# Side-chain swaps in a nanobody against a Devosiaceae polyketide cyclase

Target, a polyketide cyclase from Devosiaceae: MFPSRTISLVIERPCAEVYAFLADPRTLAQWTEGLLHEPLIALDTWTWTTAHDGQPVVIHFTPPNQHGVLDIRLDLVDLIERHYRVRVFTNGTATELCCTVLQSAGEDDAHFASECEWLRTDLKLLKTFLEARSV

Starting nanobody: EVQLVESGGGVVQPGGSLRLSCAASGFTLSDYNLYWYRQAAGIERELIASILVSGHKIFVKSVKGRFTISRDNSENTMYLQMNSLRAEDTGLYYCATDEANKSYLNENEHWGQGTLVTVSS

Predicted starting complex, target first:
Amino acid sequence: MFPSRTISLVIERPCAEVYAFLADPRTLAQWTEGLLHEPLIALDTWTWTTAHDGQPVVIHFTPPNQHGVLDIRLDLVDLIERHYRVRVFTNGTATELCCTVLQSAGEDDAHFASECEWLRTDLKLLKTFLEARSV
Amino acid sequence: EVQLVESGGGVVQPGGSLRLSCAASGFTLSDYNLYWYRQAAGIERELIASILVSGHKIFVKSVKGRFTISRDNSENTMYLQMNSLRAEDTGLYYCATDEANKSYLNENEHWGQGTLVTVSS
Repeated sequence: MFPSRTISLVIERPCAEVYAFLADPRTLAQWTEGLLHEPLIALDTWTWTTAHDGQPVVIHFTPPNQHGVLDIRLDLVDLIERHYRVRVFTNGTATELCCTVLQSAGEDDAHFASECEWLRTDLKLLKTFLEARSV
Repeated sequence: EVQLVESGGGVVQPGGSLRLSCAASGFTLSDYNLYWYRQAAGIERELIASILVSGHKIFVKSVKGRFTISRDNSENTMYLQMNSLRAEDTGLYYCATDEANKSYLNENEHWGQGTLVTVSS
């Protein structure tokens, strides 16, 4: 069993809008500041690549679905994998977003804690970005 | 009493600089992720800058390269250095804190009252 963290928030926008924004791989760079600093390049519709600290990263997006599933998997060349298990669903007129991550095999506790704080901040940025948009 | 108090706002010309301060009392900042939000008239507050407990700094694209953020745990204070200010930077600037490792993100634990920044010629 590996340690896990689940982080959740409410985004004051309709779920269909939140889902449509997050399901588009091109939008990832618009709101993430802790994950990606380099341009995203498509390998296919749902598989993209970029660089992080000079290392190639492969990003696997979840194809569109009717279940609010928006998982993102990052694969690094050195076999470290990060899987963001993302769900969105309606909460009244707003959206509930939940994201679960697991500590990777061989990842130390301090690195995992730091990654979780970056994720928390990226999710706060996402909320701000989506709530400031025109409908 | 637990408080965050912003200071350093004012009127400045485009291209100018300001340094905002956020002083905490009644609690210590060292275990908190720290944030600056900005609110322009008629717009919801936006998160613009962060400094995490790890020391990592995160900025939105509109301020990246122009603003810097720091914390001084011995003075229990956070700072925002704003350079190359533009008219669109005008707004009420809030500091906020969020205790590290929390799972639910809907509310920051502490908010300041805001300090007004006006960029006009």

The site combined a target strand (R5 to V10), a helix carrying E117, W118, R120, T121 and K124, and a patch around A29 and E33. The binder's CDR3 paired with the strand and reached across to the helix, while CDR1, CDR2 and the framework covered the rest. Numbering is sequential along each chain and follows no antibody scheme.

All structures and binding changes here were computed, and none was measured in the lab. Each variant was compared with the best design up to that point, called the reference.

## S54D

Binder S54, in CDR2, only grazed target S114. With aspartate there, predicted binding went up.

D54 hydrogen-bonded to S114, probably because the carboxylate reached farther and made a good acceptor for that hydroxyl. This variant became the reference.

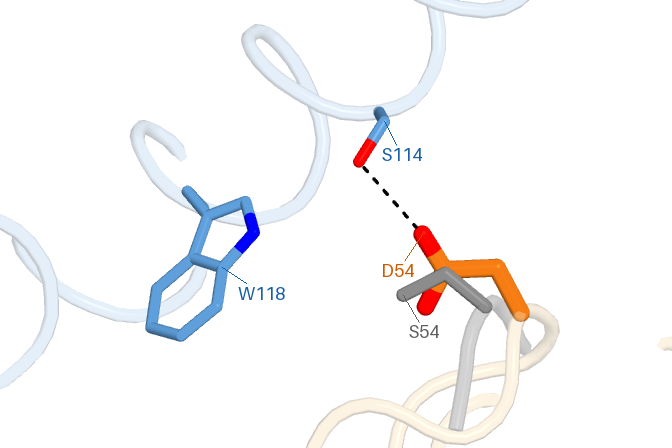
S54D near target S114 and W118, with the old side chain gray, the new one orange and target residues blue. Each close-up shows one of several predicted models, with close polar atoms joined by dashes; the text goes by what most predictions agree on, which may be fewer bonds.

## K102N, S103T and N108F

In CDR3, the K102 backbone bonded to target R120, S103 to the backbone of target T6 and S8, and N108 to target K124. Swapping all three made modelled binding much weaker.

The complex could not be placed reliably, so there were no new contacts to interpret and no single swap to blame. The reference stood.

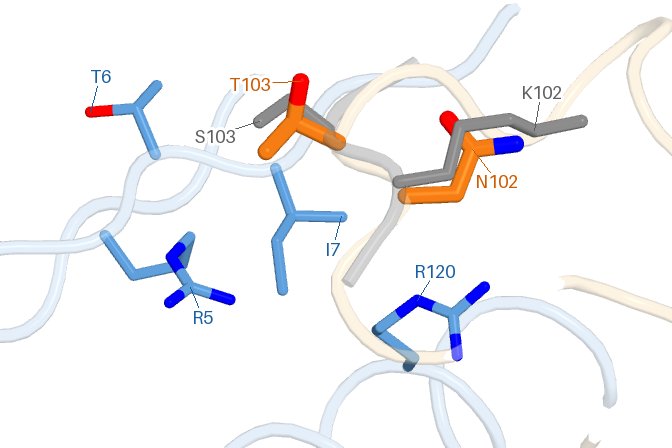
S103T and K102N with target R5, T6, I7 and R120.

## Y104T

Binder Y104 rested against target S8. The predicted effect of threonine there was roughly neutral.

T104 scarcely reached S8, and binder S103 lost its bond to target T6. The aromatic ring apparently contributed little, but the swap was not kept at this step.

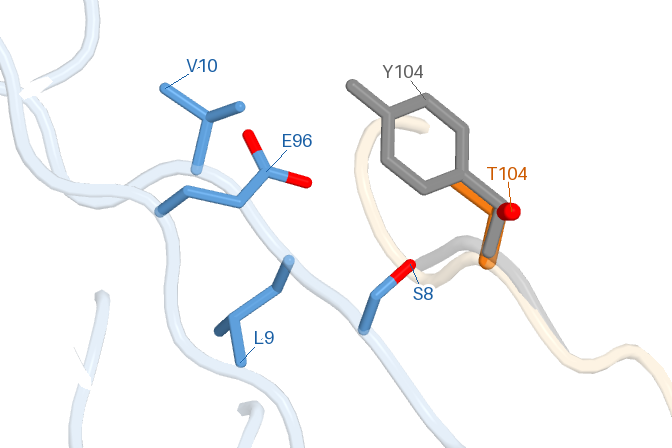
Y104T with target S8, L9, V10 and E96.

## N108P

Binder N108 hydrogen-bonded to target K124. Replacing it with proline gave a loss in predicted affinity.

P108, with no side-chain acceptor, only brushed the lysine. Binder S103 and N106 also lost bonds to the target strand, and binder K61 its salt bridge to target E33, so proline may have disturbed the loop's seating too. The swap was dropped.

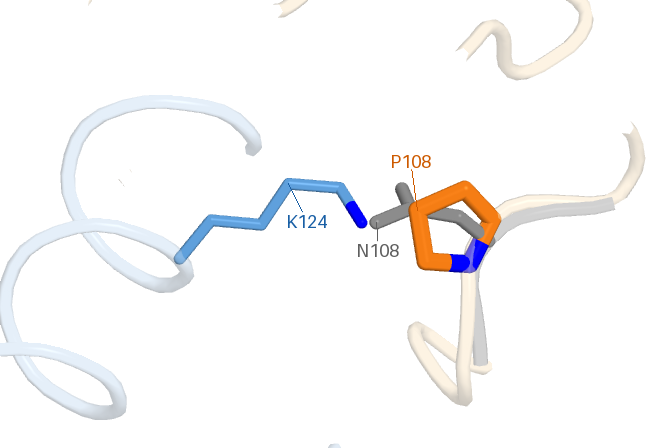
N108P beside target K124.

## S103P, Y104T and E109D

Binder S103 bonded to target T6 and S8, Y104 lay against S8, and E109 had no lasting target contact. In this variant, the binder's modelled hold was stronger.

P103 kept the backbone pairing with S8, T104 made only glancing contacts, and D109 stayed unengaged. New hydrogen bonds joined binder D54 to target W118 and binder N101 to target R5. Proline may have stiffened CDR3 in its pairing shape, though its contribution was never isolated. All three swaps entered the reference.

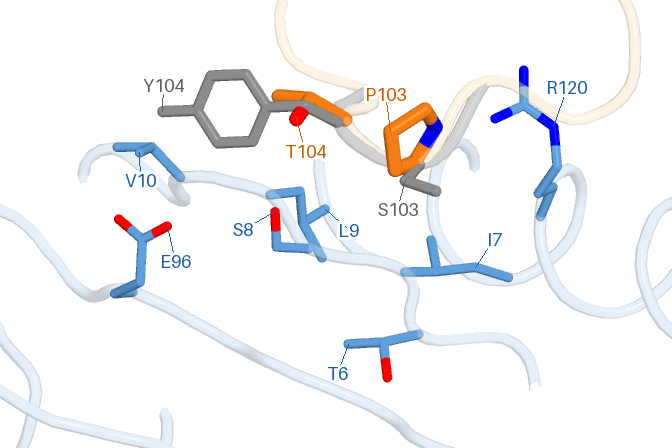
S103P and Y104T with target T6 to V10, E96 and R120.

## N106S

Binder N106 sat against target V10 and hydrogen-bonded to its backbone. With serine, predicted binding went down.

S106 made no persistent contact, suggesting that the shorter side chain held the strand less reliably. Binder L105 picked up target L9, while binder L52 lost target T121. N106 stayed.

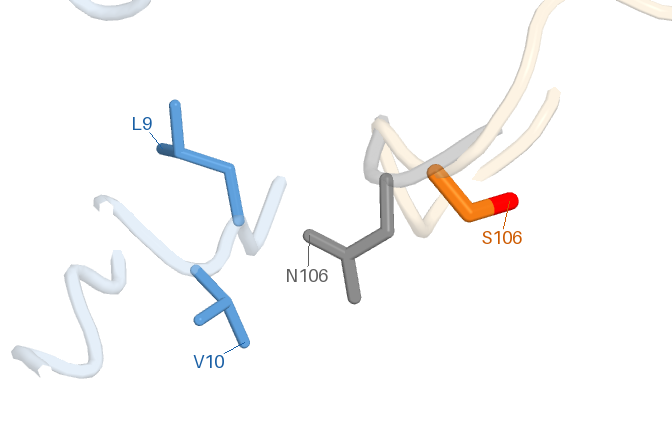
N106S with target L9 and V10.

## N33S, S50R and P103A

Binder N33 bonded to target E117, S50 grazed target T121, and P103 paired with target S8. Together these swaps made computed binding weaker.

S33 and A103 preserved the old bonds, and R50 added hydrogen bonds to T121 and a salt bridge to target D122. However, binder D54, I58 and K61 lost contacts with target W118, T121 and A29, respectively. Fitting arginine in may have displaced them, although the other swaps could share the blame. None was kept.

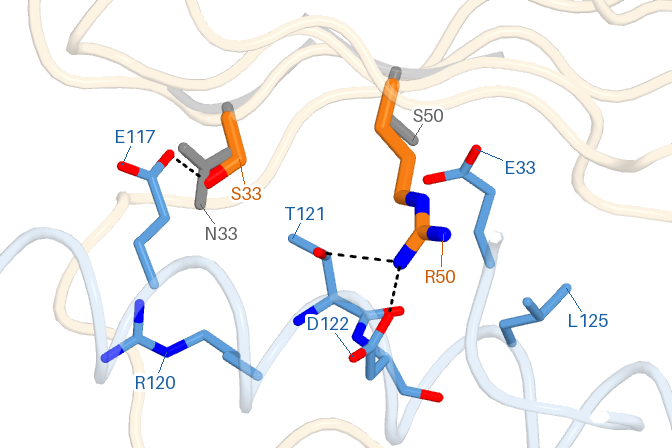
S50R and N33S with target E33, E117, R120, T121, D122 and L125.

## N33D, P103M and N106S

Binder N33, P103 and N106 bonded to target E117, S8 and V10, respectively. The predicted effect of replacing them was strongly unfavorable.

D33 formed a salt bridge with target R120 but put a negative charge beside E117, a plausible penalty. M103 lay against target R5 and T6, and S106 held V10 this time. Since N106S had already hurt alone, repulsion need not have been the whole explanation. The reference stood.

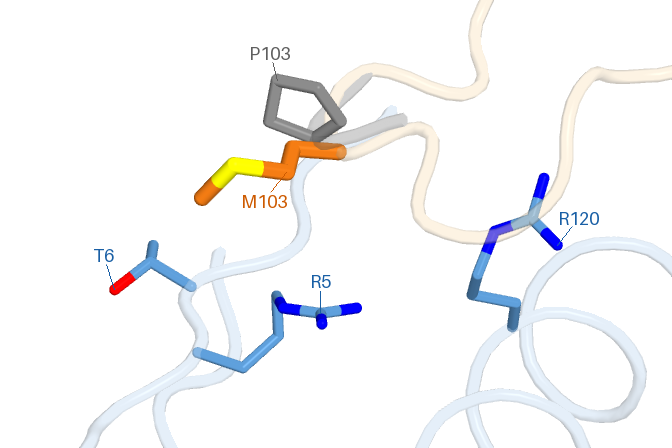
P103M with target R5, T6 and R120.

## S50Y

Binder S50 made only light contact with target T121. Tyrosine there brought a large loss in predicted affinity.

The ring packed against T121, but binder D54 lost target W118, I58 lost target G34, and K61 lost target A29. There was probably too little room for it without shifting the surrounding interface. Serine stayed.

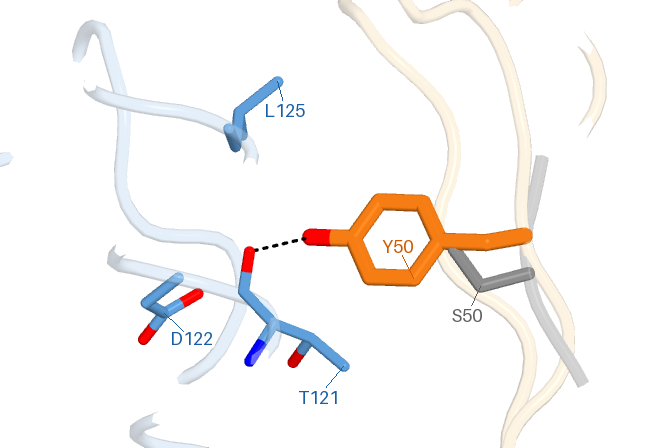
S50Y with target T121, D122 and L125.

## N101G, P103T and N108F

Binder N101 bonded to target R5 and E117, P103 to target S8, and N108 to target K124. In this variant, the modelled hold was far weaker.

G101 kept its backbone bond to E117 but lost R5, T103 still paired with S8, and F108 traded a hydrogen bond for packing against K124. Lost polar contacts and a floppier loop could both have contributed. The set was discarded.

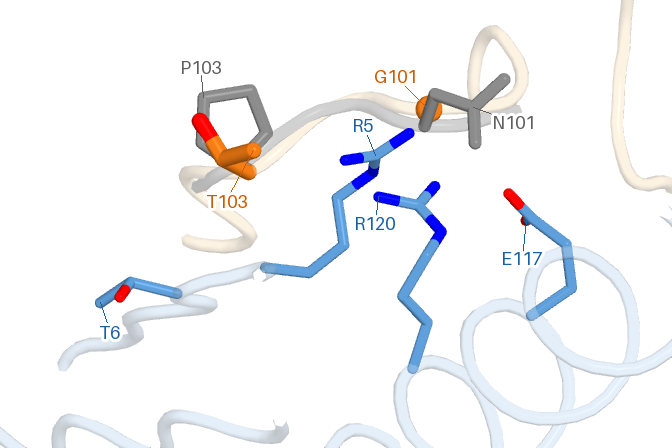
P103T and N101G with target R5, T6, E117 and R120.

## S50F, I58T and N106I

Binder S50 grazed target T121, I58 lay against target E33, G34 and T121, and N106 held target V10. With these swaps, predicted binding went down sharply.

F50 pressed against target W118, T121 and L125, and T58 met E33 and W118. I106 left V10 for target I7, S8, R120, L123 and K124. That suggested CDR3 had slipped along the strand, though the cause could not be pinned on one swap. None was kept.

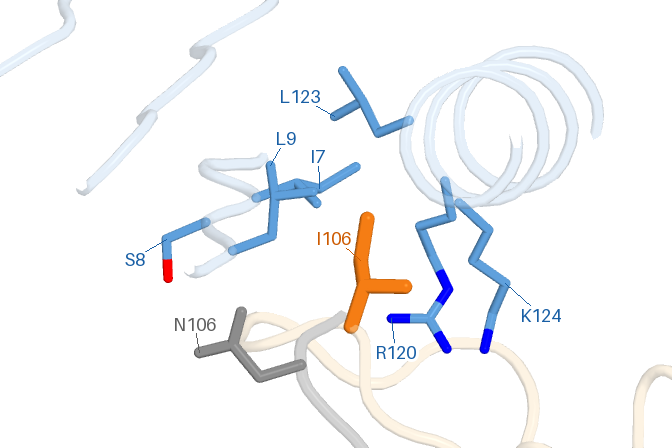
N106I with target I7, S8, L9, R120, L123 and K124, the old binder overlaid on the new pose.

## N108S

Binder N108 was hydrogen-bonded to target K124. Shortening it to serine made predicted binding stronger.

S108 kept that bond, binder Y37 gained one to K124, and binder T104 gained one to target S8, although binder D98 lost its salt bridge to target R120. The smaller side chain may have let the lysine settle among its partners. S108 joined the reference.

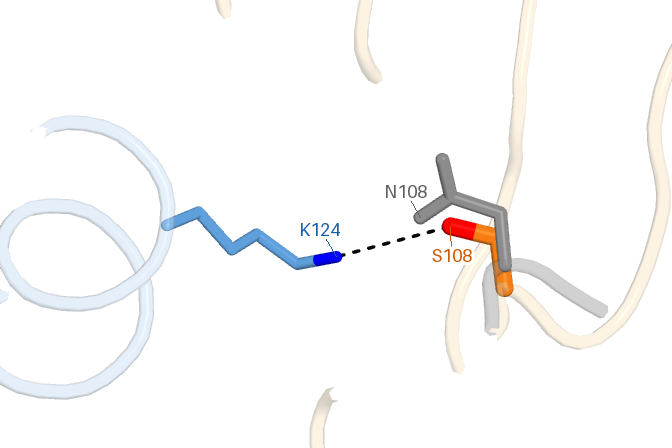
N108S beside target K124.

## K102N

Binder K102 bonded to target R120 through its backbone. The computed effect of asparagine alone was strongly unfavorable.

The backbone bond survived and binder D98 regained R120, but the bonds from binder Y37 to target K124 and binder T104 to target S8 disappeared. The contacts at 102 did not explain so large a drop. Lysine stayed.

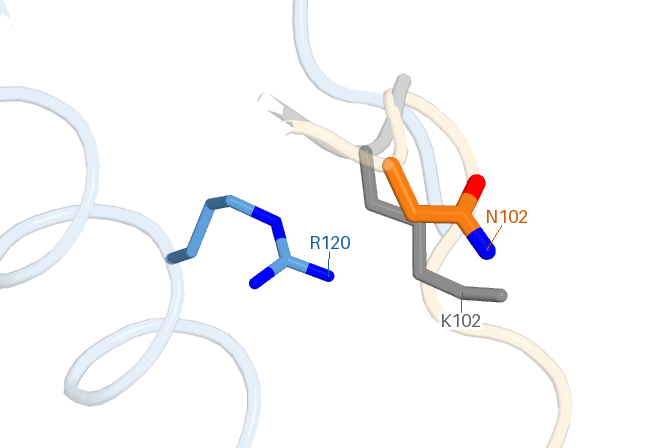
K102N beside target R120.

## S108D

Binder S108 hydrogen-bonded to target K124. Aspartate there gave a large loss in predicted affinity.

D108 did form a salt bridge with K124, but binder Y37 and T104 lost their hydrogen bonds to the target. The lysine already had binder D98 as a partner, so another carboxylate may have cost more in desolvation and crowding of charge than it returned. The swap was dropped.

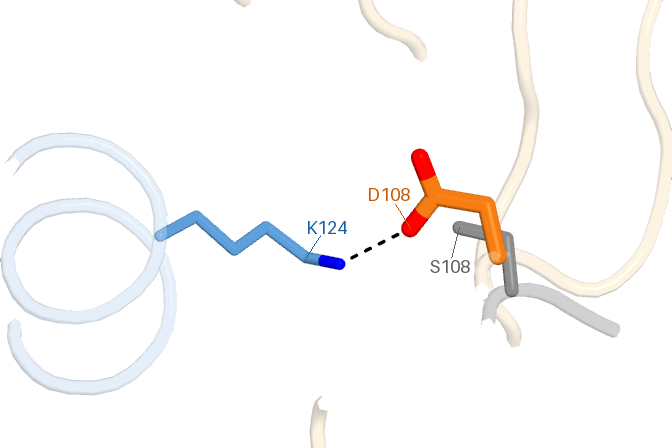
S108D beside target K124.

## H56D

Binder H56, in CDR2, leaned on target W118. With aspartate, the modelled hold was weaker.

D56 still touched W118 and hydrogen-bonded to it, while binder D54 lost its own bond there. The neighboring carboxylates probably competed for the indole NH. Histidine stayed.

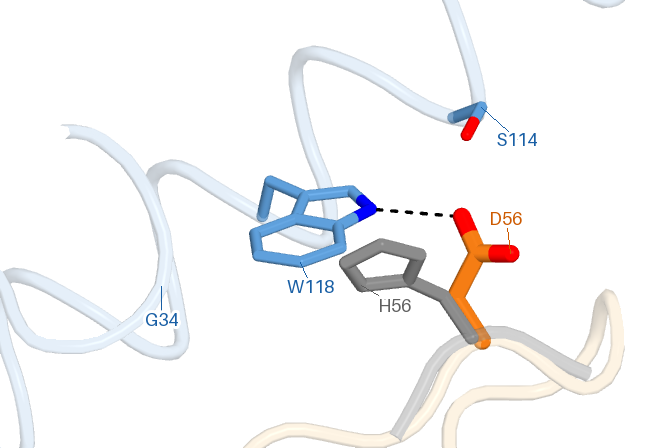
H56D with target G34, S114 and W118.

## Y35Q, S50G and A100V

Binder Y35 lay against target K124, while S50 and A100 only skimmed target T121 and E117. With these swaps, predicted binding fell steeply.

Q35 hydrogen-bonded to K124, G50 had no stable contact, and V100 packed against E117. Binder Y37, D54 and I58 lost contacts with target K124, W118 and G34, respectively. Removing the aromatic support for the lysine was one possible cause, not tested alone. The reference stood.

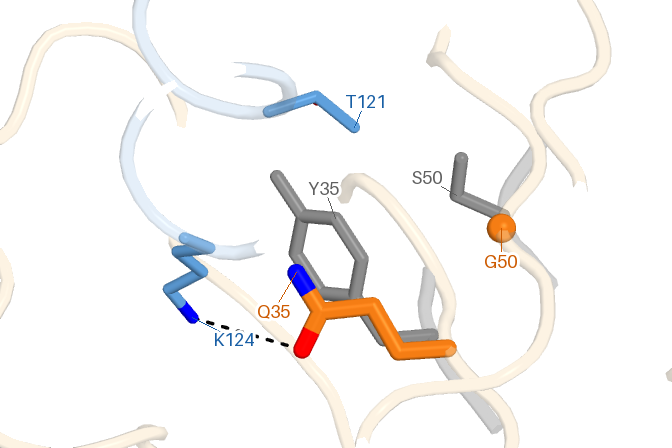
Y35Q and S50G with target T121 and K124.

## H56Y, K102Q and N106D

Binder H56 touched target W118, the K102 backbone bonded to target R120, and N106 held target L9 and V10. These swaps made computed binding much weaker.

Y56 and Q102 kept the old contacts, but D106 came off the strand, and binder Y37 and T104 lost their hydrogen bonds. Other swaps at 102 and 106 had each hurt alone, so either position could have contributed. The set was discarded.

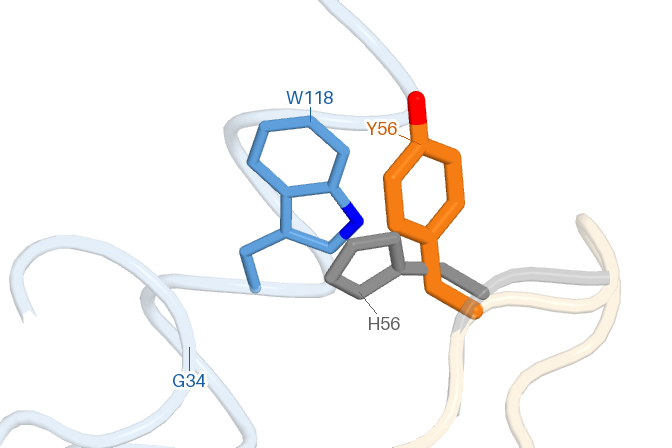
H56Y with target G34 and W118.

## The best design: S54D, S103P, Y104T, N108S and E109D

Final sequence: EVQLVESGGGVVQPGGSLRLSCAASGFTLSDYNLYWYRQAAGIERELIASILVDGHKIFVKSVKGRFTISRDNSENTMYLQMNSLRAEDTGLYYCATDEANKPTLNESDHWGQGTLVTVSS

This design was predicted to bind far better than the start, and its interface was modelled with confidence.

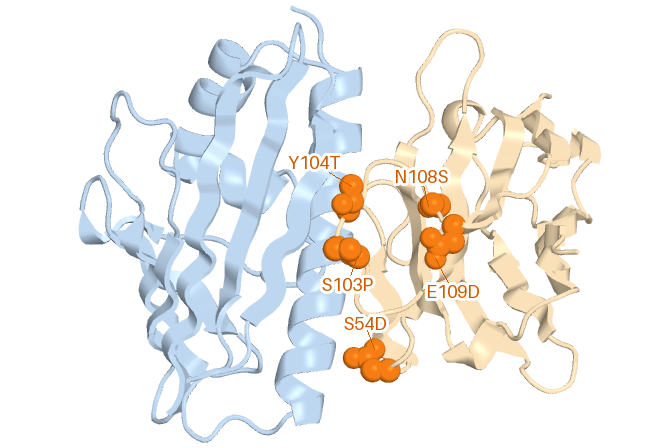
The final complex, with the target pale blue, the binder pale orange and side chains that differ from the start as orange spheres.

## What this target wants from a binder

Along the target strand, the predictions favored CDR3 backbone pairing with S8 through binder P103 and L105, with the leucine against target I7 and an asparagine at 106 holding target V10. Position 104 did not need a ring. Lysine was preferred at 102, even though only its backbone bonded to the target.

On the helix, they favored surrounding target K124 with binder Y35 and L47 for packing, D98 for charge, and the neutral hydroxyls of Y37 and S108 for hydrogen bonds. Target S114 and W118 suited an aspartate at binder 54, with L52 and H56 against the indole. Neutral binder N33 faced target E117, and binder I58, K61 and K64 covered the patch around target E33.

The predictions argued against bulk at binder 50, proline at 108, shortening 106, and acids at 56 or 108, where the target partner already had one. A new contact was generally a poor trade when it displaced the binder's existing ones.